Client: The site on this STAS/SEC14 domain-containing protein from Adhaeribacter is mostly helical, with acidic and basic side chains among hydrophobic ones. How can a nanobody cover the greasy parts without leaving a charge buried and unpaired?

The target sequence is MLVFEIETVEFEHHPDFKILELRWIKVIEPHSWEILVPKLIEVGNSYQIESIIFDASYAEIQPSIQVVQQLPLSTYIKRLSAILSLKKIARVASGSSTYDQLVQDQYTSGMPANPGIEFKNFEHRYAAIDWVTGKAKLS

The starting nanobody is QVQLQESGGGLVQAGGSLRLSCAASGSVSNIESAGWYRQAPGKQREFVAISFSDGATSAGSVKGRFTISRDNAKNTVYLQMNSLEPEDTAVYYCNVLFKSDLYWGQGTQVTVSA

The two are predicted to dock like this:
Amino acid sequence: MLVFEIETVEFEHHPDFKILELRWIKVIEPHSWEILVPKLIEVGNSYQIESIIFDASYAEIQPSIQVVQQLPLSTYIKRLSAILSLKKIARVASGSSTYDQLVQDQYTSGMPANPGIEFKNFEHRYAAIDWVTGKAKLS
Amino acid sequence: QVQLQESGGGLVQAGGSLRLSCAASGSVSNIESAGWYRQAPGKQREFVAISFSDGATSAGSVKGRFTISRDNAKNTVYLQMNSLEPEDTAVYYCNVLFKSDLYWGQGTQVTVSA
């Protein structure tokens, strides 16, 4: 169920597994995080979300590396600890390897030690779904 | 080490107001966020409001009635609760995020009578 949207971002709630999926659409605008963080906290607590999937794979345009380096992304991720039920964060890669590696490093730096939140990066949405639902096996 | 002390709870009639305070002590120099949560008997702890250096947000159920604010000189965060209703009855907890760890207070009881 779609629960929030702006021009470049959609939130979809999957209640059966308490998953909130955030999808960037067409372009990843770096300043959208200022809007997204408060909304993620509000929605995440309202639905007692246990997992967030950040899906960058639908975006055709990513910010420049210089813009990402100046963005306080690790701080934004760290603030998601305000969602008390949150246990897992998955990120689905955009396909731009340099951009994805930098963002992954920022997500890792933003993970709190207490409470612990697990973070994993994935190339494909299906693998992220399998991991957050506890079905991540199939070697 | 951060220690938190809540105060300002009590008994109030429906429609009334309370102001909760949460004072942080210890070697605190850069709190990343400060928030309020509540837990009614038999329910899970739920989000009420959170404040960052650059903004704040609150649960939809308390928007327009509850306002979070901070006094950085006193290392204190406040929750102004207006238009209280019986369903606001709970133990209210503050927390702060400091150096990537969450610290919790012990809670203050708020009871709203009809």

Consultant: We can follow that round by round. Every structure and outcome here is a model's prediction, with no experiment behind it. Edits are always in the binder, and numbering runs sequentially along each chain, with no antibody scheme.

Client: Start with S33D, S58Y and S100D. S33 has no steady contact, S58 grazes target E42, and S100 hydrogen-bonds to target K78 and, backbone to backbone, to target A113. What do they do to binding?

Consultant: It is predicted to weaken. D33 and D100 form salt bridges with target R79 and K78, but backbone bonds to target A113 and, from binder L102, to target N114 disappear. Those losses may outweigh the new charge pairs.

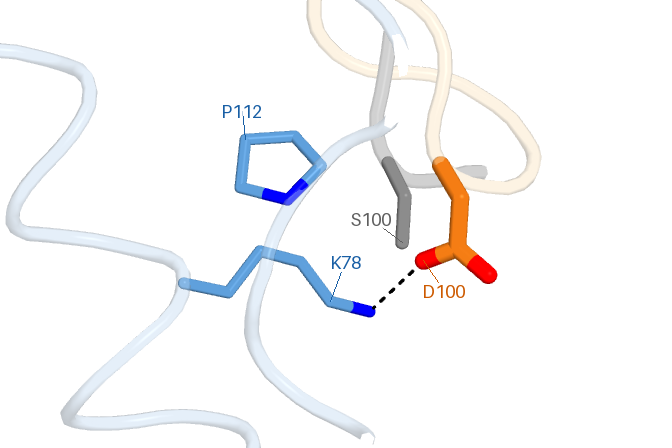
S100D near target K78 and P112, with the old side chain gray, the new one orange and target residues blue. In every panel, a dashed line is a polar contact in that particular model; the text follows the consensus of the predictions, so the two can differ.

Client: Back on the starting design, take E32D, D54G and S100D. E32 and S100 engage target K78, and D54 pairs with target R79. Is binding lower or higher?

Consultant: Essentially the same in the model, so the working design stays. G54 gives up its salt bridge, but D32 switches to target R79 and D100 pairs with target K78. Both positive charges keep a partner, which may explain the tie.

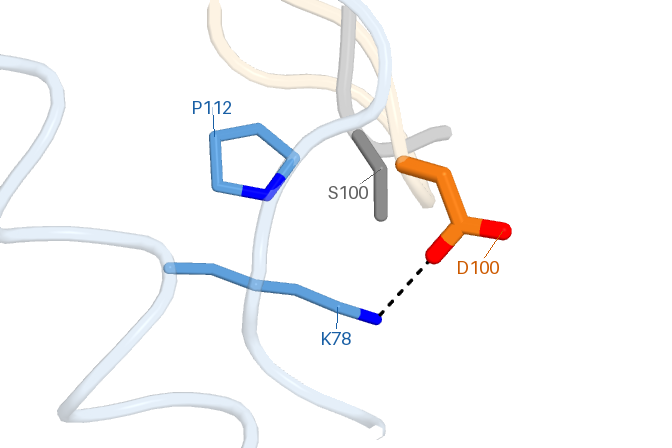
S100D beside target K78 and P112.

Client: Imagine E32D, T57I and S58T. E32 pairs with target K78, T57 rests on target P38, and S58 brushes target E42. How would affinity compare?

Consultant: Predicted affinity is lower. I57 reaches target I41 as well as P38, but D32 and T58 find no steady partner, and binder K63 loses its salt bridge to target E42. Extra hydrophobic contact seemingly fails to repay two lost charge pairs.

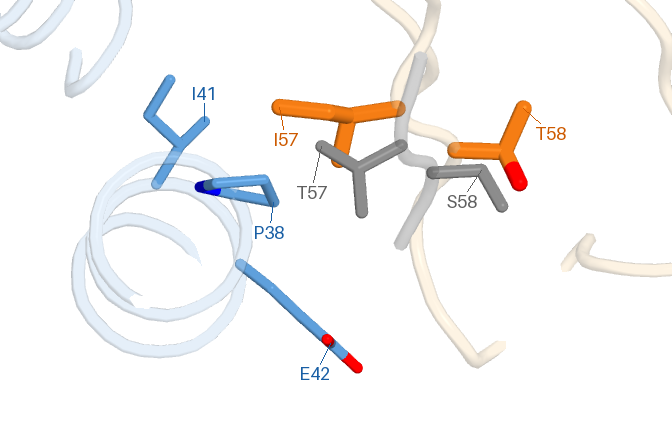
T57I and S58T with target P38, I41 and E42.

Client: What follows from D54G, S100E and D101N? D54 pairs with target R79, S100 bonds to target K78 and A113, and D101 skims target A113 and N114.

Consultant: Much weaker predicted binding, with no reliable pose to inspect. D54G also appears in the earlier tie, where D32 takes over target R79. Lacking that substitute may matter here.

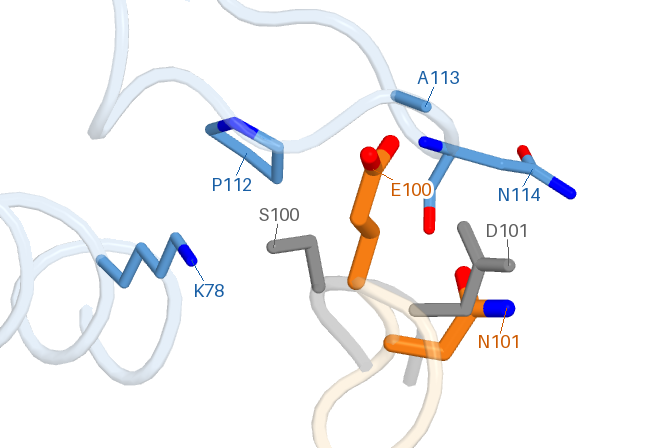
S100E and D101N with target K78, P112, A113 and N114.

Client: Does binding rise or fall with D54E, T57M and L102H? D54 pairs with target R79, T57 touches target P38, and L102 packs against target P115 with a backbone bond to N114.

Consultant: It falls in the prediction. E54 keeps the salt bridge, M57 adds target I41, and H102 trades its backbone bond for a hydrogen bond to target S81. Binder K63 again loses target E42, hinting that a larger hydrophobic residue at 57 disturbs that pairing.

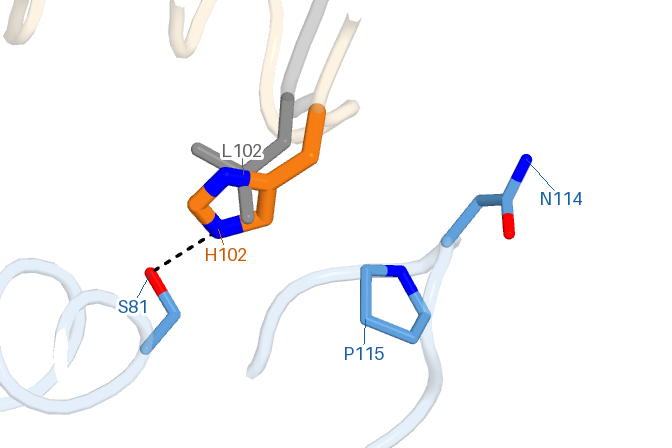
L102H with target S81, N114 and P115.

Client: Picture S53T, D54E and S100N. S53 grazes target R79, D54 pairs with it, and S100 bonds to target K78 and A113. Where would affinity stand?

Consultant: Far lower, by the model. T53 still only grazes target R79, E54 has no steady contact, and N100 holds target K78 but loses A113. Leaving the arginine without its acid is a plausible cost.

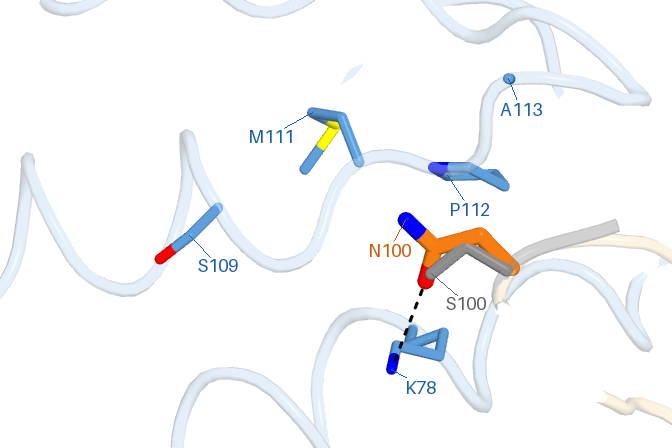
S100N with target K78, S109, M111, P112 and A113.

Client: What is the effect of D54N, T57I and L102F? The old residues contact target R79, P38, and N114 with P115, respectively.

Consultant: Predicted binding weakens greatly, and no dependable pose emerges. Asparagine removes a charge facing target R79 while the other edits add hydrophobic bulk, but their effects can't be separated.

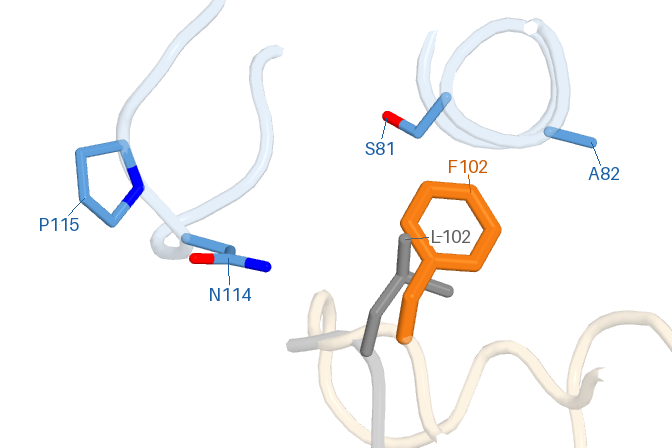
L102F with target S81, A82, N114 and P115.

Client: Is binding lower or higher with S33D, A34G and S100D? Neither S33 nor A34 has a steady contact, and S100 bonds to target K78 and A113.

Consultant: Higher in the prediction, and this becomes the working design. D100 pairs with target K78, D33 grazes target R79, and binder T57 gains packing and a hydrogen bond at target E42. The backbone bonds to target A113 and N114 vanish as in round one, so that loss alone can't explain the earlier drop. The two variants differ only in having A34G or S58Y. Glycine might let the binder settle differently, though it makes no steady contact itself.

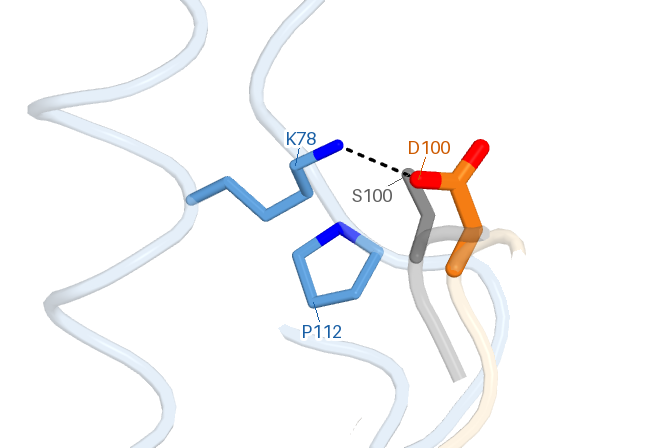
S100D alongside target K78 and P112.

Client: Suppose the new working design differs only by F52P. F52, in CDR2, lies against target I41 and R79. How does affinity compare?

Consultant: It is predicted to be far lower, with no trustworthy pose. Proline removes the aromatic ring and constrains the backbone, and either could be responsible.

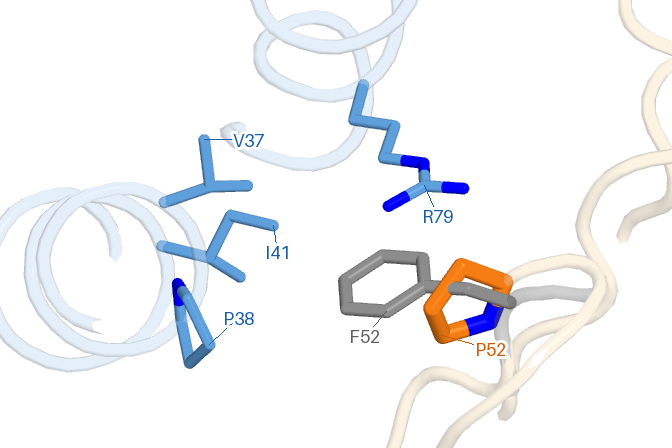
F52P, overlaid on the earlier design's pose, with target V37, P38, I41 and R79.

Client: And what does F52L do to binding, replacing that same ring against target I41 and R79?

Consultant: The model makes it much weaker. L52 touches target P38 and R79 but misses I41. Binder D33 and S53 gain contacts with target R79, yet binder E32 loses target K78, T57 loses packing on target E42, and D54 sits near the like-charged target E34. Hydrophobicity alone seems insufficient, so the ring's broad, flat shape probably matters.

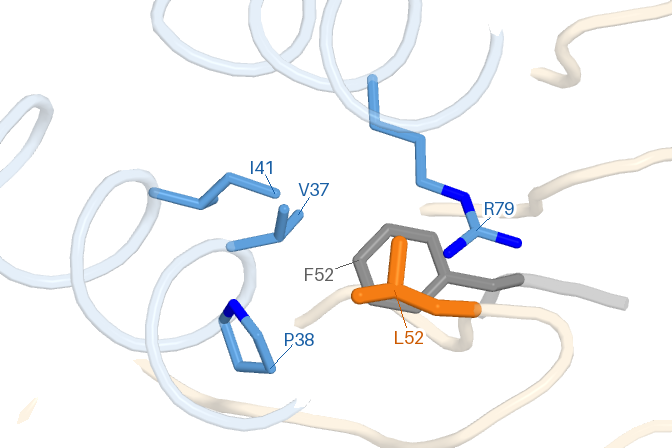
F52L with target V37, P38, I41 and R79.

Client: Do E32Y, F52M and S53W raise or lower binding? E32 pairs with target K78, F52 covers target I41 and R79, and S53 brushes R79.

Consultant: They sharply lower predicted binding and leave the pose uncertain. That fits a need for phenylalanine at 52, though losing an acid and adding two large rings could also contribute.

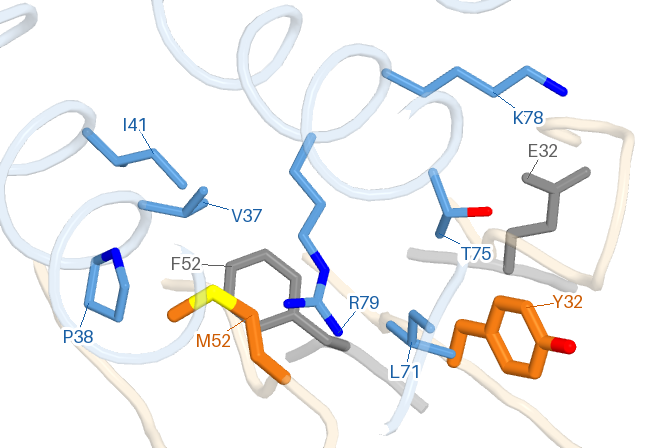
F52M and E32Y with target V37, P38, I41, L71, T75, K78 and R79.

Client: Imagine G55Y alone, at a CDR2 glycine with no steady contact. How would affinity compare?

Consultant: Computed affinity is higher, so G55Y joins the working design. Y55 packs against target E34 and I35, and the pose shifts. Binder D33 now packs on target R79, and framework Y37 gains contacts with target N45 and A82. Binder E32 and D54 lose their salt bridges, and F52 leaves target I41. The tyrosine's added surface and the reseating apparently outweigh those losses.

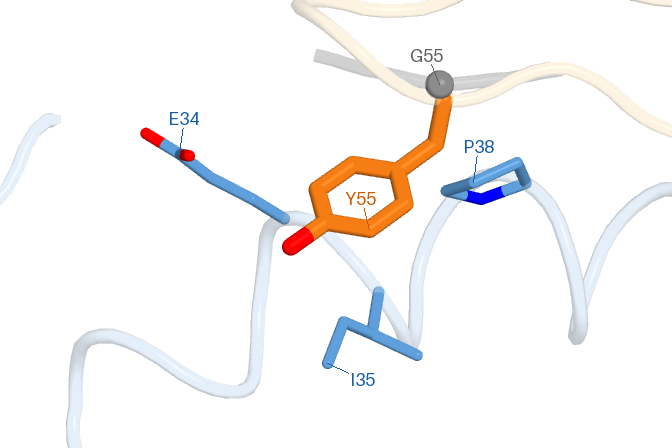
G55Y with target E34, I35 and P38, the old binder overlaid on the new pose.

Client: What comes of T57I, S58T and D100M? T57 touches target P38 and hydrogen-bonds to target E42, S58 grazes E42, and D100 pairs with target K78.

Consultant: Far weaker binding is predicted, without a credible pose. Isoleucine and methionine can't supply those polar interactions, which may leave two target charges poorly satisfied.

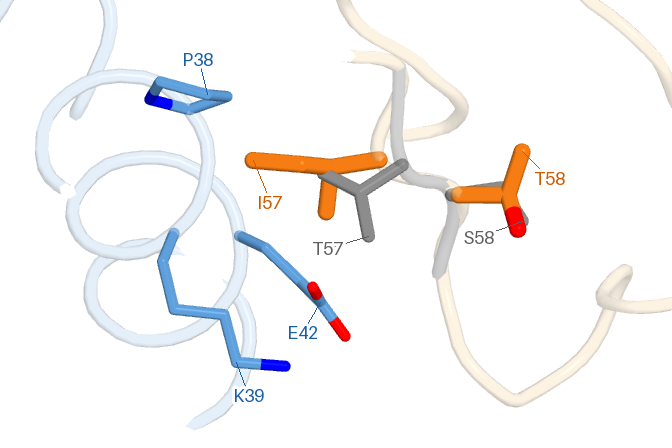
T57I and S58T, overlaid on the earlier design's pose, with target P38, K39 and E42.

Client: Is binding lower or higher after T57D, N95L and K99R? T57 and N95 hydrogen-bond to target E42 and R79, respectively, while K99 has no steady partner.

Consultant: Much lower in the model, and the pose is unresolved. Aspartate could repel target E42, and leucine can't replace the side-chain hydrogen bonding of asparagine. Neither effect is isolated.

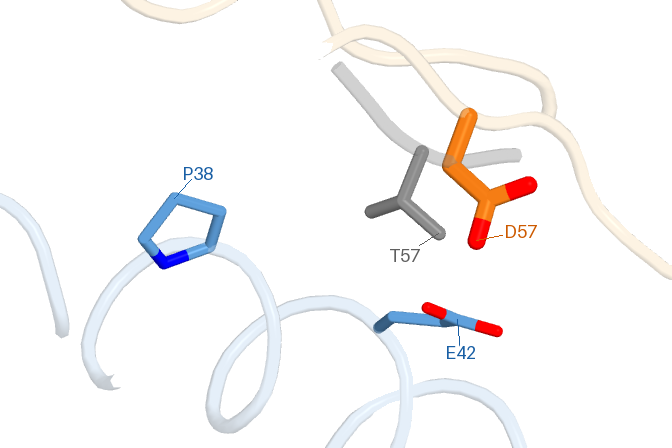
T57D with target P38 and E42.

Client: Consider T57S, S58Y and F98A. T57 contacts target P38 and E42, S58 skims E42, and F98 has no steady contact. How would affinity compare?

Consultant: Predicted affinity is higher, and all three enter the working design. S57 keeps the packing and the hydrogen bond to target E42, suggesting a small hydroxyl side chain suffices. Y58 only skims that glutamate and A98 has no steady partner, so the contacts don't explain the gain.

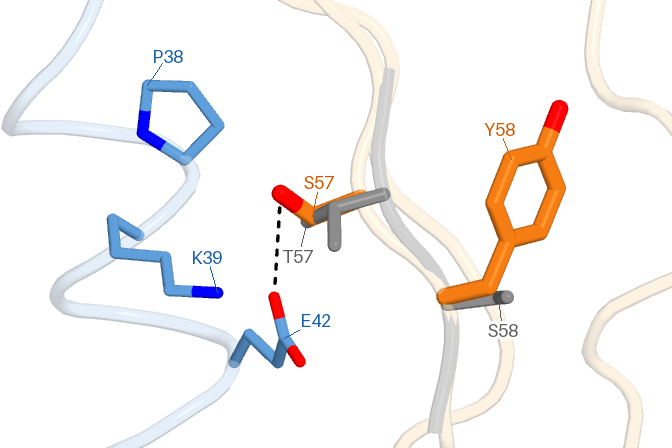
T57S and S58Y with target P38, K39 and E42.

Client: What do F52V, S57H and L102G do? F52 now nestles among target E34, V37, P38, Y76 and R79, S57 contacts target P38 and E42, and L102 lies on target R79 and A82.

Consultant: Modelled binding becomes far weaker, with no convincing pose. Valine and glycine probably leave gaps, while histidine may crowd the serine's spot.

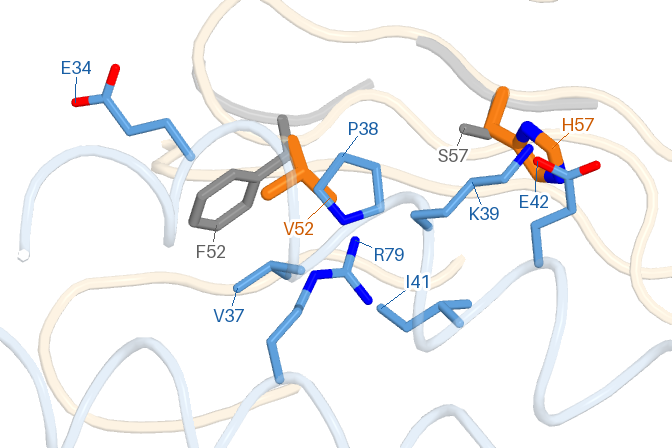
F52V and S57H, overlaid on the earlier design's pose, with target E34, V37, P38, K39, I41, E42 and R79.

Client: Is binding lower or higher with G34Q, S53N and D100E? G34 grazes target R79, S53 packs against and hydrogen-bonds to target E34, and D100 now just brushes target K78.

Consultant: Far lower, as predicted by the model. Q34 has no steady contact, N53 barely reaches target E34, and E100 makes a backbone hydrogen bond with target K78. Losing the serine's bond may hurt, as may bulk at binder position 34.

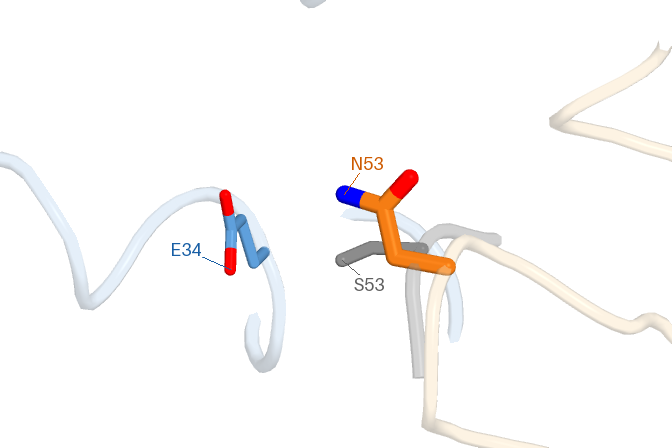
S53N beside target E34.

Client: Which design comes out best overall?

Consultant: The one carrying S33D, A34G, G55Y, T57S, S58Y, F98A and S100D. It is predicted to bind far better than the start, with a confidently modelled interface.

Its sequence is QVQLQESGGGLVQAGGSLRLSCAASGSVSNIEDGGWYRQAPGKQREFVAISFSDYASYAGSVKGRFTISRDNAKNTVYLQMNSLEPEDTAVYYCNVLAKDDLYWGQGTQVTVSA

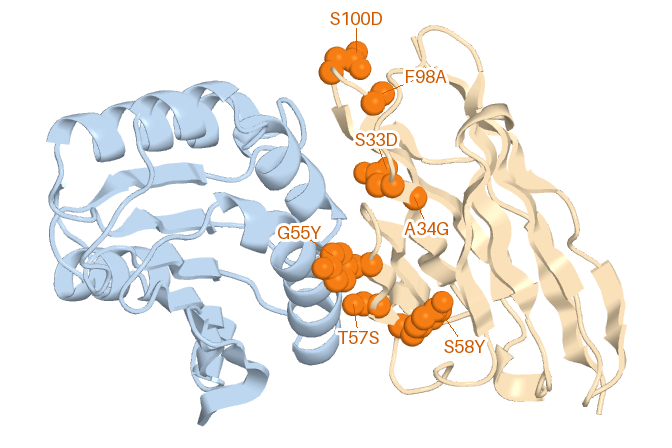
The final complex, with the target pale blue, the binder pale orange and side chains that differ from the start as orange spheres.

Client: So what does this target want from a binder?

Consultant: The predictions favor aromatic rings in CDR2, with F52 among target V37, P38, Y76 and R79, and Y55 on target E34 and I35. These have the clearest support, from single edits. The target's charges suit polar partners: binder D33 and N95 for R79, binder S53 for E34, and binder S57 and K63 for E42.

Hydrophobic and aromatic residues complete the interface, though most are never varied. Binder I50 and F47 cover target I41, binder L97 and L102 lie along the helix bearing target R79, and binder Y37 and W104, with R45, meet target L84.

The predictions argue against replacing F52. Less firmly, since those edits come in groups, they disfavor bulky or acidic residues at binder 57, larger ones at binder 34 and 53, and leaving target R79 without a polar partner.